# Side-chain swaps in an antibody against pyridoxamine 5'-phosphate oxidase

The target was a protein from Prauserella marina annotated as pyridoxamine 5'-phosphate oxidase, possibly one domain of it.

Target sequence: MEQVDDRTALRLLSSVAYGRLAYSRHALPTIRPVNHLLDNGNILVYSRIDDGLDGAAGQIVAYEADSIGTAGELDWNVVVTGKAQLVGDDLAAAWFTKLLGIGAGPEPGTVLRISAELVAGYALPGEPG

Its site spanned an N-terminal helix and the following loop (R7 to A17), a strand and turn (H36 to G41), and a mostly helical stretch (D89 to L99). The binder was an antibody Fv, numbered here sequentially along each chain.

Starting design: VH: DVQLQESGPSLVKPSQTLSLTCSVTGDSGISSVRSWIRKFPGNRLEYMGYVLFEKDNDYNPSLKSRISITRDTSKNQYYLDLNSVTTEDTATYYCANIYFNYWGQGTLVTVSA VL: DIVLTQSPATLSVTPGNSVSLSCRASQSIDRSLHWYQQKSHESPRLLIKFATKLESGIPSRFSGSGSGTDFTLSINSVETEDFGMYFCQQMEELPLTFGGGTKLEIK

Structure prediction before any mutation:
């Protein structure tokens, strides 16, 4: 696989709905699968599973997405490193679920914004971007 | 820092397909979703729909039989196709992000024989 | 579809005076209402989100109020740059819908 530029990497990231958030919890590395959206280069991540994502707020986190869920093979992957901030607007969480068609659970989900401060993307030759 | 630019024909004949492109530039212009809106003469705004990711769409039911909104991830471009246009489709067409806090400049499309 | 009714259709005002613009929804939309300004030959600009929250970069003379079905955009001490069209928009349910607009013009 070849390294792609940051814009190509973010375009690939924006084409899929899922990724993996890596952060520290209780001084241990933790990985959680989450839904995401890009909006004007900002990565928004959502999880209804638990409130553990609010523990990532204020950290520098890593976020990974890849082609496996759509292609069944690792044709590309992207890792973004940046600061995670809690989105304090409950309507943002509800709007996120409307876009993804995810039914609301008994409790509202958590939305984090991740700044794309470092971007590393890799794709097979001839992949889009 | 985000620039959206609509482009395409300014004049289309009735029964033809109206095809427009939304081009995105700037460091933070990459989005998983892009919306299309139009403004008719007389200042009425109509949400047309969006494309999410590569191929997930939501369309205004009033347009569902005639509209297609698509994306080319490699070019960071978004496309609007509206089939079988009539003079009632004369409008200024805009692309926008999902929160509608950033809009393109708009392109006027006139449908006339 | 949720219908948004804006009134008045046209509002004439002398600069320096204050105005209020109304938007009424056909069913409750809680606070999922946004306000836009559109000047001649320009694209719409977001002013107020979620009924009351001022968008970054918007002058503080703009404010929004209301919830449920009745919403108001207020402009204190109108300036000459404020003349143009104002639209409300709901994001409670799809399809997203806009109000018919209020034209703010110089008296």
């Amino acid at each position: 696989m070849e390294q792609v530029d940051d814009r190509t990497a973010l375009r690939l990231l924006s084409s899929v709905a899922y990724g993996r958030l890596a952060y520290s919890r209780h001084a241990l590395p933790t990985i959680r699968p989450v839904n995401h959206l890009l909006d004007n280069g900002n990565i928004l991540v959502y999880s209804r599973i638990d409130d553990g994502l609010d523990g990532a707020a204020g950290q520098i986190v890593a976020y990974e997405a890849d082609s496996i869920g759509t292609a069944g093979e690792l044709d590309w992957n992207v890792v973004v490193t940046g600061k995670a901030q809690l989105v304090g607007d409950d309507l943002a969480a509800a709007w996120f679920t409307k876009l993804l068609g995810i039914g609301a659970g008994p409790e509202p989900g958590t939305v984090l914004r991740i700044s794309a401060e470092l971007v590393a993307g890799y794709a097979l030759p001839g992949e889009p971007g | 820092d985000v620039q959206l630019q609509e482009s395409g024909p300014s004049l289309v004949k009735p029964s033809q397909t109206l095809s427009l492109t939304c081009s995105v530039t700037g460091d933070s212009g990459i989005s998983s979703v892009r919306s299309w809106i139009r403004k008719f003469p007389g200042n009425r705004l109509e949400y047309m729909g969006y494309v999410l990711f590569e191929k997930d769409n939501d369309y205004n039911p009033s347009l569902k039989s005639r509209i297609s909104i698509t994306r080319d991830t490699s070019k960071n471009q978004y496309y609007l196709d509206l089939n079988s246009v009539t003079t009632e489709d004369t409008a200024t067409y805009y692309c926008a992000n999902i929160y509608f806090n950033y809009w393109g400049q708009g392109t006027l499309v006139t449908v006339s024989a | 579809d949720i219908v948004l009714t804006q009134s008045p259709a046209t509002l004439s005002v002398t600069p320096g005076n204050s105005v209020s613009l109304s938007c009424r929804a056909s069913q409750s939309i809680d606070r999922s209402l946004h306000w836009y300004q559109q000047k001649s030959h320009e694209s719409p600009r977001l002013l107020i989100k979620f009924a009351t929250k001022l968008e970054s970069g918007i002058p503080s003379r703009f404010s929004g109020s209301g919830s449920g079905t009745d919403f108001t955009l207020s402009i204190n001490s109108v300036e000459t740059e404020d003349f143009g069209m104002y639209f409300c928009q709901q994001m409670e349910e799809l399809p997203l819908t806009f109000g018919g607009g209020t034209k703010l013009e110089i008296k």

All structures and binding effects described here came from prediction, not measurement.

## Heavy-chain S31L and light-chain F50I

Predicted binding for this variant was far weaker than for the starting design, the initial running best. Heavy-chain S31 had hydrogen-bonded to target N40, which a leucine side chain cannot do, and light-chain F50 had rested against target D89 and L91. The variant could not be placed reliably, so neither swap could be singled out.

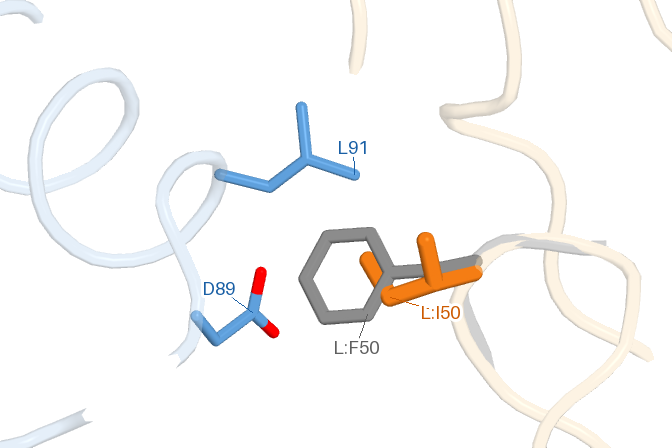
Light-chain F50I near target D89 and L91, overlaid on the earlier pose, with the old side chain gray, the new one orange and target residues blue. Dashes in these pictures mark polar contacts in a single prediction; the text goes by what most predictions agree on, which may be fewer bonds.

## Heavy-chain S31R

Expected affinity declined steeply from the running best. Long, charged arginine may have been a poor substitute for serine's short hydrogen bonds to target N40, but no dependable structure emerged to confirm this.

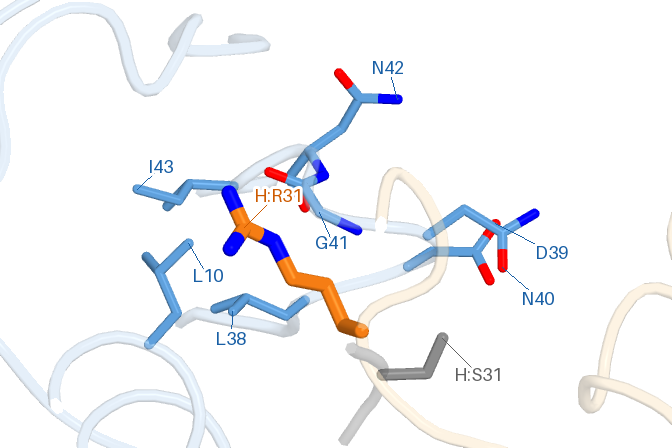
Heavy-chain S31R overlaid on the earlier pose, near target L38, D39, N40 and G41.

## Heavy-chain V33R

V33R was a large predicted loss for binding. Valine had only grazed target L38, and the variant's placement was uncertain. A bulky charged group may have been hard to accommodate near this greasy surface.

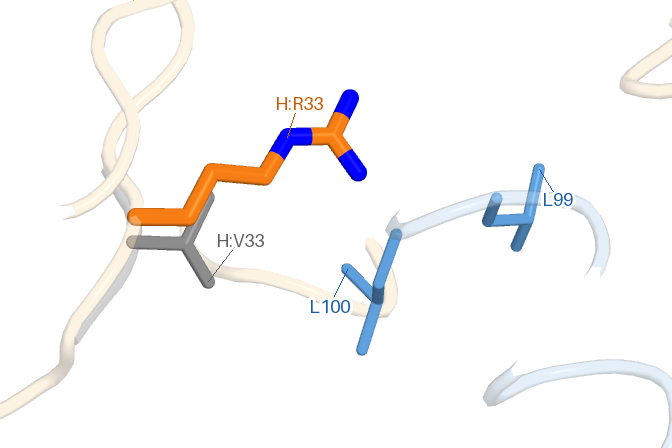
Heavy-chain V33R with target L99 and L100.

## Heavy-chain G29E and S32Y

This variant's modelled affinity was much lower than that of the running best. G29 had brushed target N40, while S32 had lain against target L37 and hydrogen-bonded to the L38 backbone. Tyrosine might have crowded that close pairing, or glutamate restricted the loop, but there was no trustworthy pose to decide between them.

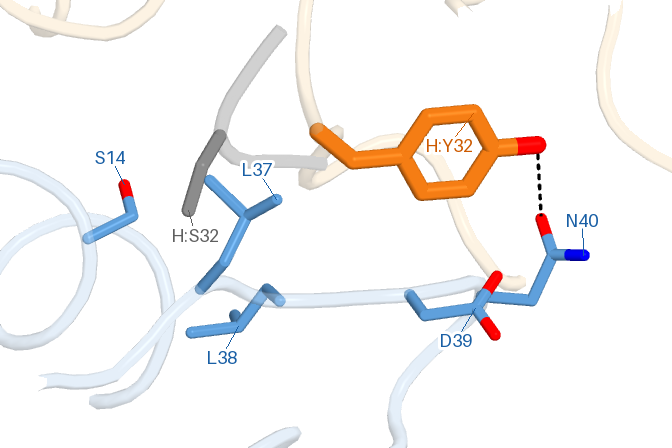
Heavy-chain S32Y with target S14 and L37 to N40.

## Heavy-chain D27G

Predicted binding strength was about level with the running best. Neither aspartate nor glycine made lasting contact with the target, which probably explained the indifference. Contacts appeared elsewhere, including a salt bridge from light-chain K49 to target D89, but the swap was not kept.

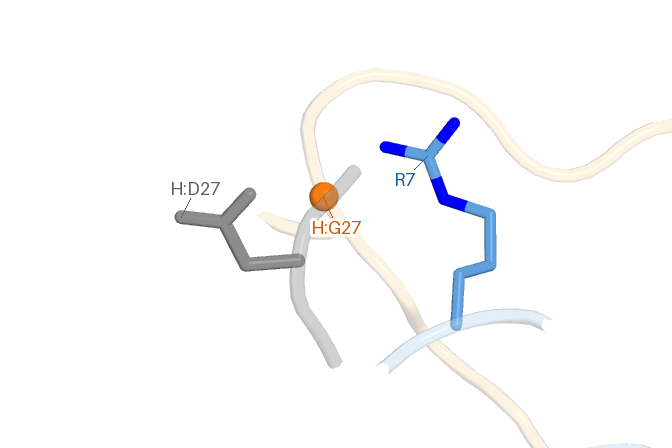
Heavy-chain D27G with target R7.

## Heavy-chain S28N

Computed affinity improved, and this variant became the running best. Serine had only skimmed target N40 and G41. Asparagine reached target L10 and formed a backbone hydrogen bond with G41, while heavy-chain I30 gained contact with target L38. A better-seated CDR-H1 loop plausibly outweighed lost contacts with target S15.

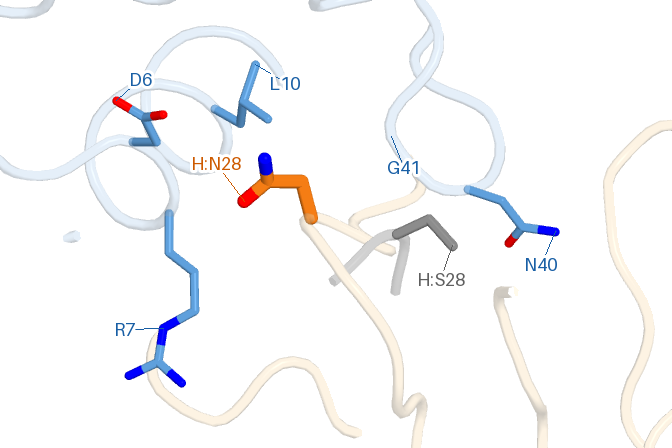
Heavy-chain S28N with target R7, L10, N40 and G41.

## Light-chain M91W

M91W was a predicted loss for binding. Methionine had nestled against target W95, whereas tryptophan merely grazed target K98. The binder shifted, and heavy-chain N28 and I30 lost contact with target L10 and L38, respectively. The rigid ring apparently could not fit where the flexible chain had.

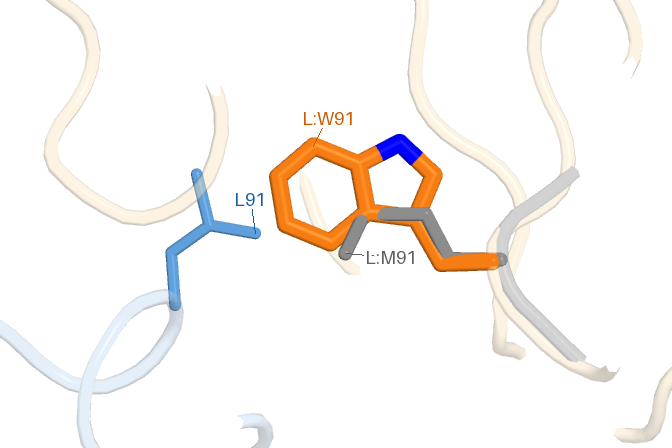
Light-chain M91W near target L91, with the old binder overlaid on the new pose.

## Heavy-chain I98Q

The variant's expected affinity was lower than that of the running best. Isoleucine had contacted target D39, L44 and L99. Glutamine kept the backbone hydrogen bond to target W95 and leaned on that residue, but lost the other three contacts. A polar amide seemed less suited to the two leucines.

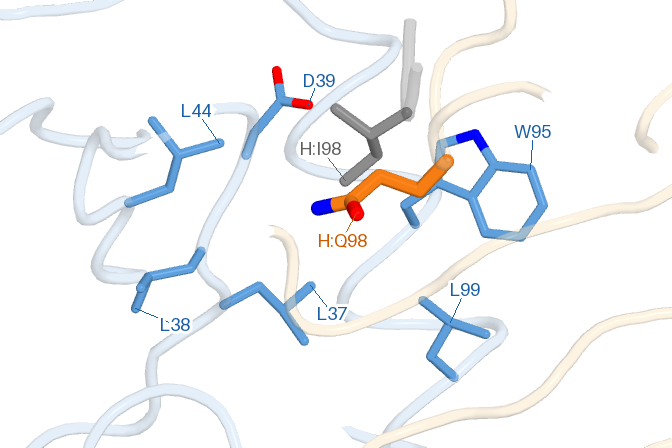
Heavy-chain I98Q with target D39, L44, W95 and L99.

## Heavy-chain Y99L

Modelled binding was weaker than for the running best. Tyrosine had lain against target A92 and W95 and hydrogen-bonded to the A92 backbone. Leucine touched target F96 instead. Having neither ring nor hydroxyl, it probably anchored this helix less well.

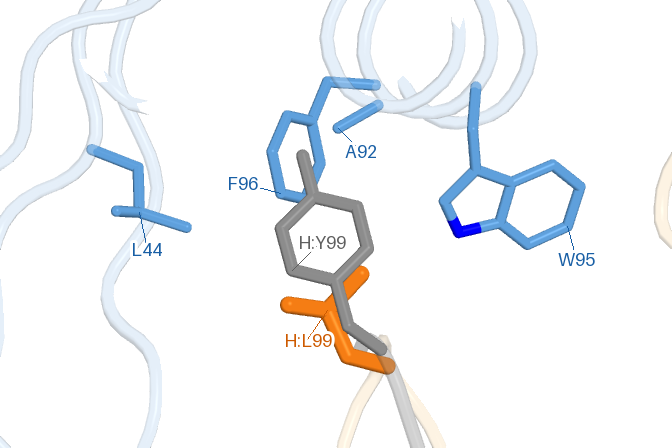
Heavy-chain Y99L with target L44, A92, W95 and F96.

## Heavy-chain S31Y and light-chain L96I

Predicted affinity improved on the running best, and both swaps were carried forward. Heavy-chain Y31 traded serine's hydrogen bonds for packing against target D39 and N40. Light-chain I96 lost leucine's contact with target W95, but the binder shifted and heavy-chain V33 and Y50 met W95 instead. Heavy-chain N28 left target L10. The new seating may have supplied the gain, though neither swap was tested alone.

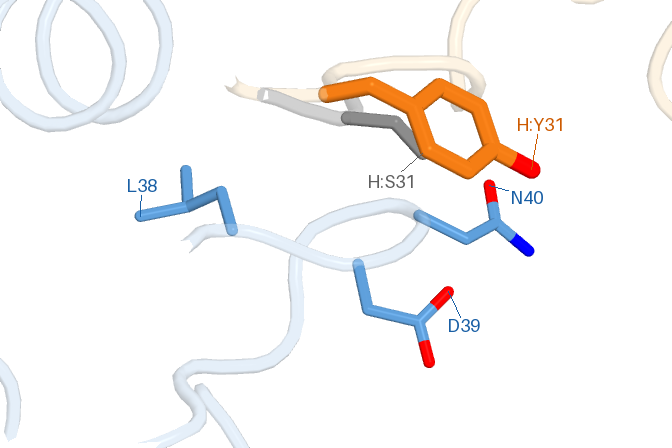
Heavy-chain S31Y with target L38, D39 and N40.

## Heavy-chain Y31L and V33L

This pair was a large predicted loss for binding. It removed the ring lying over target D39 and N40 and enlarged the valine touching target W95. Either could have disturbed the fit, and the variant gave no reliable arrangement to inspect.

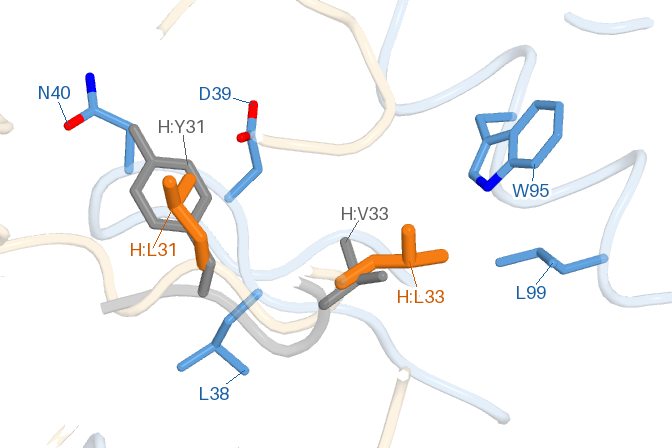
Heavy-chain Y31L and V33L with target L38 to N40, W95 and L99.

## Light-chain F50Y and K53R

Computed affinity was far lower than for the running best. F50 had covered target D90, L91 and A94, and K53 had formed a salt bridge with target D89. The swaps preserved ring and charge, yet no convincing pose was found. The earlier contacts did not explain so large a drop.

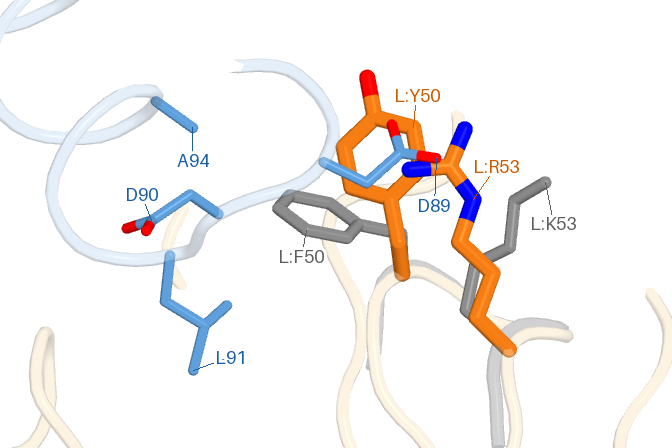
Light-chain F50Y and K53R overlaid on the earlier pose, near target D89, D90, L91 and A94.

## Heavy-chain Y31F and light-chain F50I

Predicted binding strength fell far below the running best. Heavy-chain F31 still contacted target D39 and N40, and light-chain I50 kept target D90 and L91 while exchanging A94 for D89. Farther away, heavy-chain V33 and Y50 lost target W95. Removing either the hydroxyl at 31 or the ring at 50 may have altered the seating.

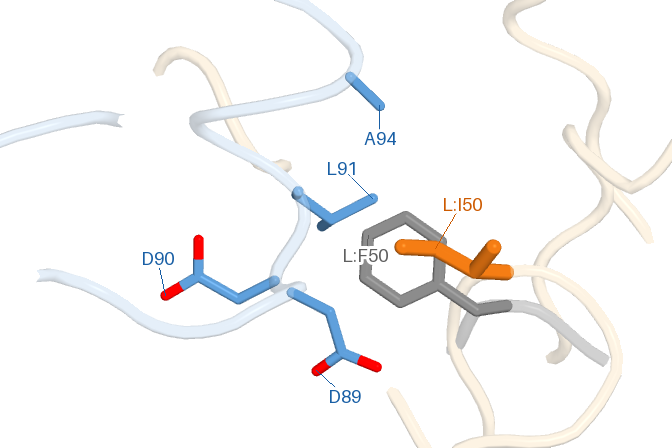
Light-chain F50I with target D89, D90, L91 and A94.

## Heavy-chain G29P and F53L

Expected affinity declined sharply from the running best. G29 had lightly touched target N40, and F53 had spread across target S15, V16, A17 and L37. Proline restricts the backbone and leucine offers less surface than a ring, but the model was too uncertain to implicate either.

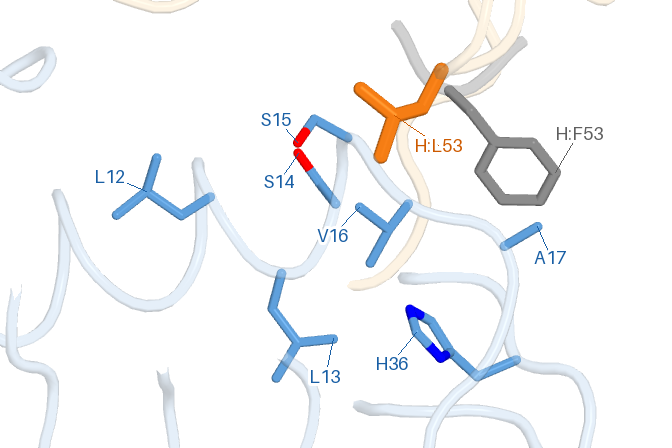
Heavy-chain F53L overlaid on the earlier pose, near target S15, V16, A17 and H36.

## Heavy-chain N28S and F53Y

This pair was a predicted gain for binding and became the running best. Y53 kept all four of phenylalanine's contacts and added a hydrogen bond to the target H36 backbone. N28 had become marginal in the shifted pose, and the restored serine only skimmed target R7. Heavy-chain G29 and Y99 also gained hydrogen bonds to target N40 and D39, respectively. The new hydroxyl was a plausible contributor, although its effect was not isolated.

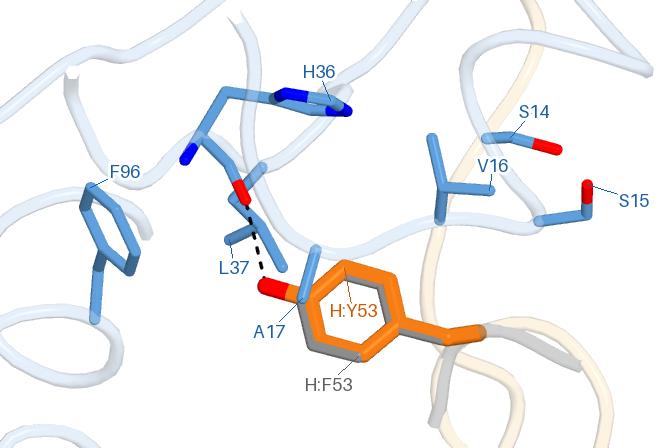
Heavy-chain F53Y with target S15, V16, A17, H36 and L37.

## Heavy-chain V33L and E54S

Modelled affinity was much lower, so the running best stood. Valine had sat against target W95, whereas leucine only brushed W95 and L99. S54 lost the backbone hydrogen bond that E54 had made with target S15, and heavy-chain L52 left W95. Both regions appeared to loosen, leaving each swap's share unknown.

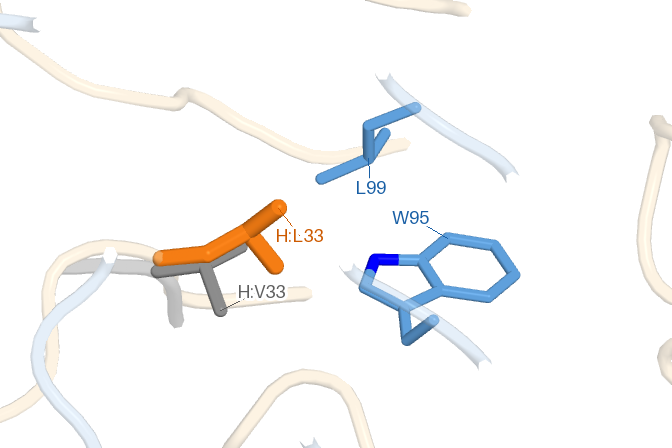
Heavy-chain V33L with target W95 and L99.

## What this target wants from a binder

The best design carried heavy-chain S31Y and F53Y and light-chain L96I, with heavy-chain position 28 back at serine. Its predicted binding was far better than the starting design's, and its interface was modelled with confidence.

Final design: VH: DVQLQESGPSLVKPSQTLSLTCSVTGDSGIYSVRSWIRKFPGNRLEYMGYVLYEKDNDYNPSLKSRISITRDTSKNQYYLDLNSVTTEDTATYYCANIYFNYWGQGTLVTVSA VL: DIVLTQSPATLSVTPGNSVSLSCRASQSIDRSLHWYQQKSHESPRLLIKFATKLESGIPSRFSGSGSGTDFTLSINSVETEDFGMYFCQQMEELPITFGGGTKLEIK

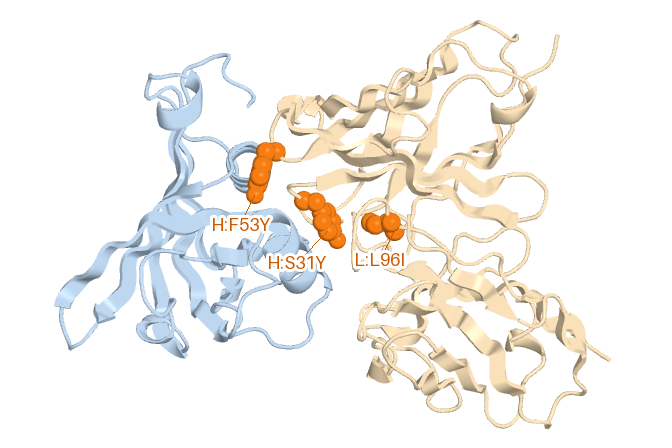
The final complex, with the target pale blue, the binder pale orange and side chains that differ from the start as orange spheres.

The predictions favored a hydrophobic cluster around target W95, built from heavy-chain V33, Y50, L52, I98 and Y99 and light-chain M91. Single swaps supported a nonpolar branched residue at heavy-chain 98, tyrosine at heavy-chain 99 and a flexible side chain at light-chain 91.

Along the target strand and turn, they favored backbone hydrogen bonds from heavy-chain G29, I30 and a small S32, with Y31 over target D39 and N40. Heavy-chain Y53 supplied a ring for target S15 to A17 and a hydrogen bond to H36. Light-chain F50 covered target L91, while light-chain K53 and E92 paired with the opposite charges of target D89 and K98.

The predictions disfavored arginine at heavy-chain 31 or 33, glutamine at heavy-chain 98, leucine at heavy-chain 99 and tryptophan at light-chain 91. Variants that enlarged heavy-chain V33 or replaced heavy-chain G29, heavy-chain S32 or light-chain F50 all fared poorly too, although most of that evidence came from paired swaps.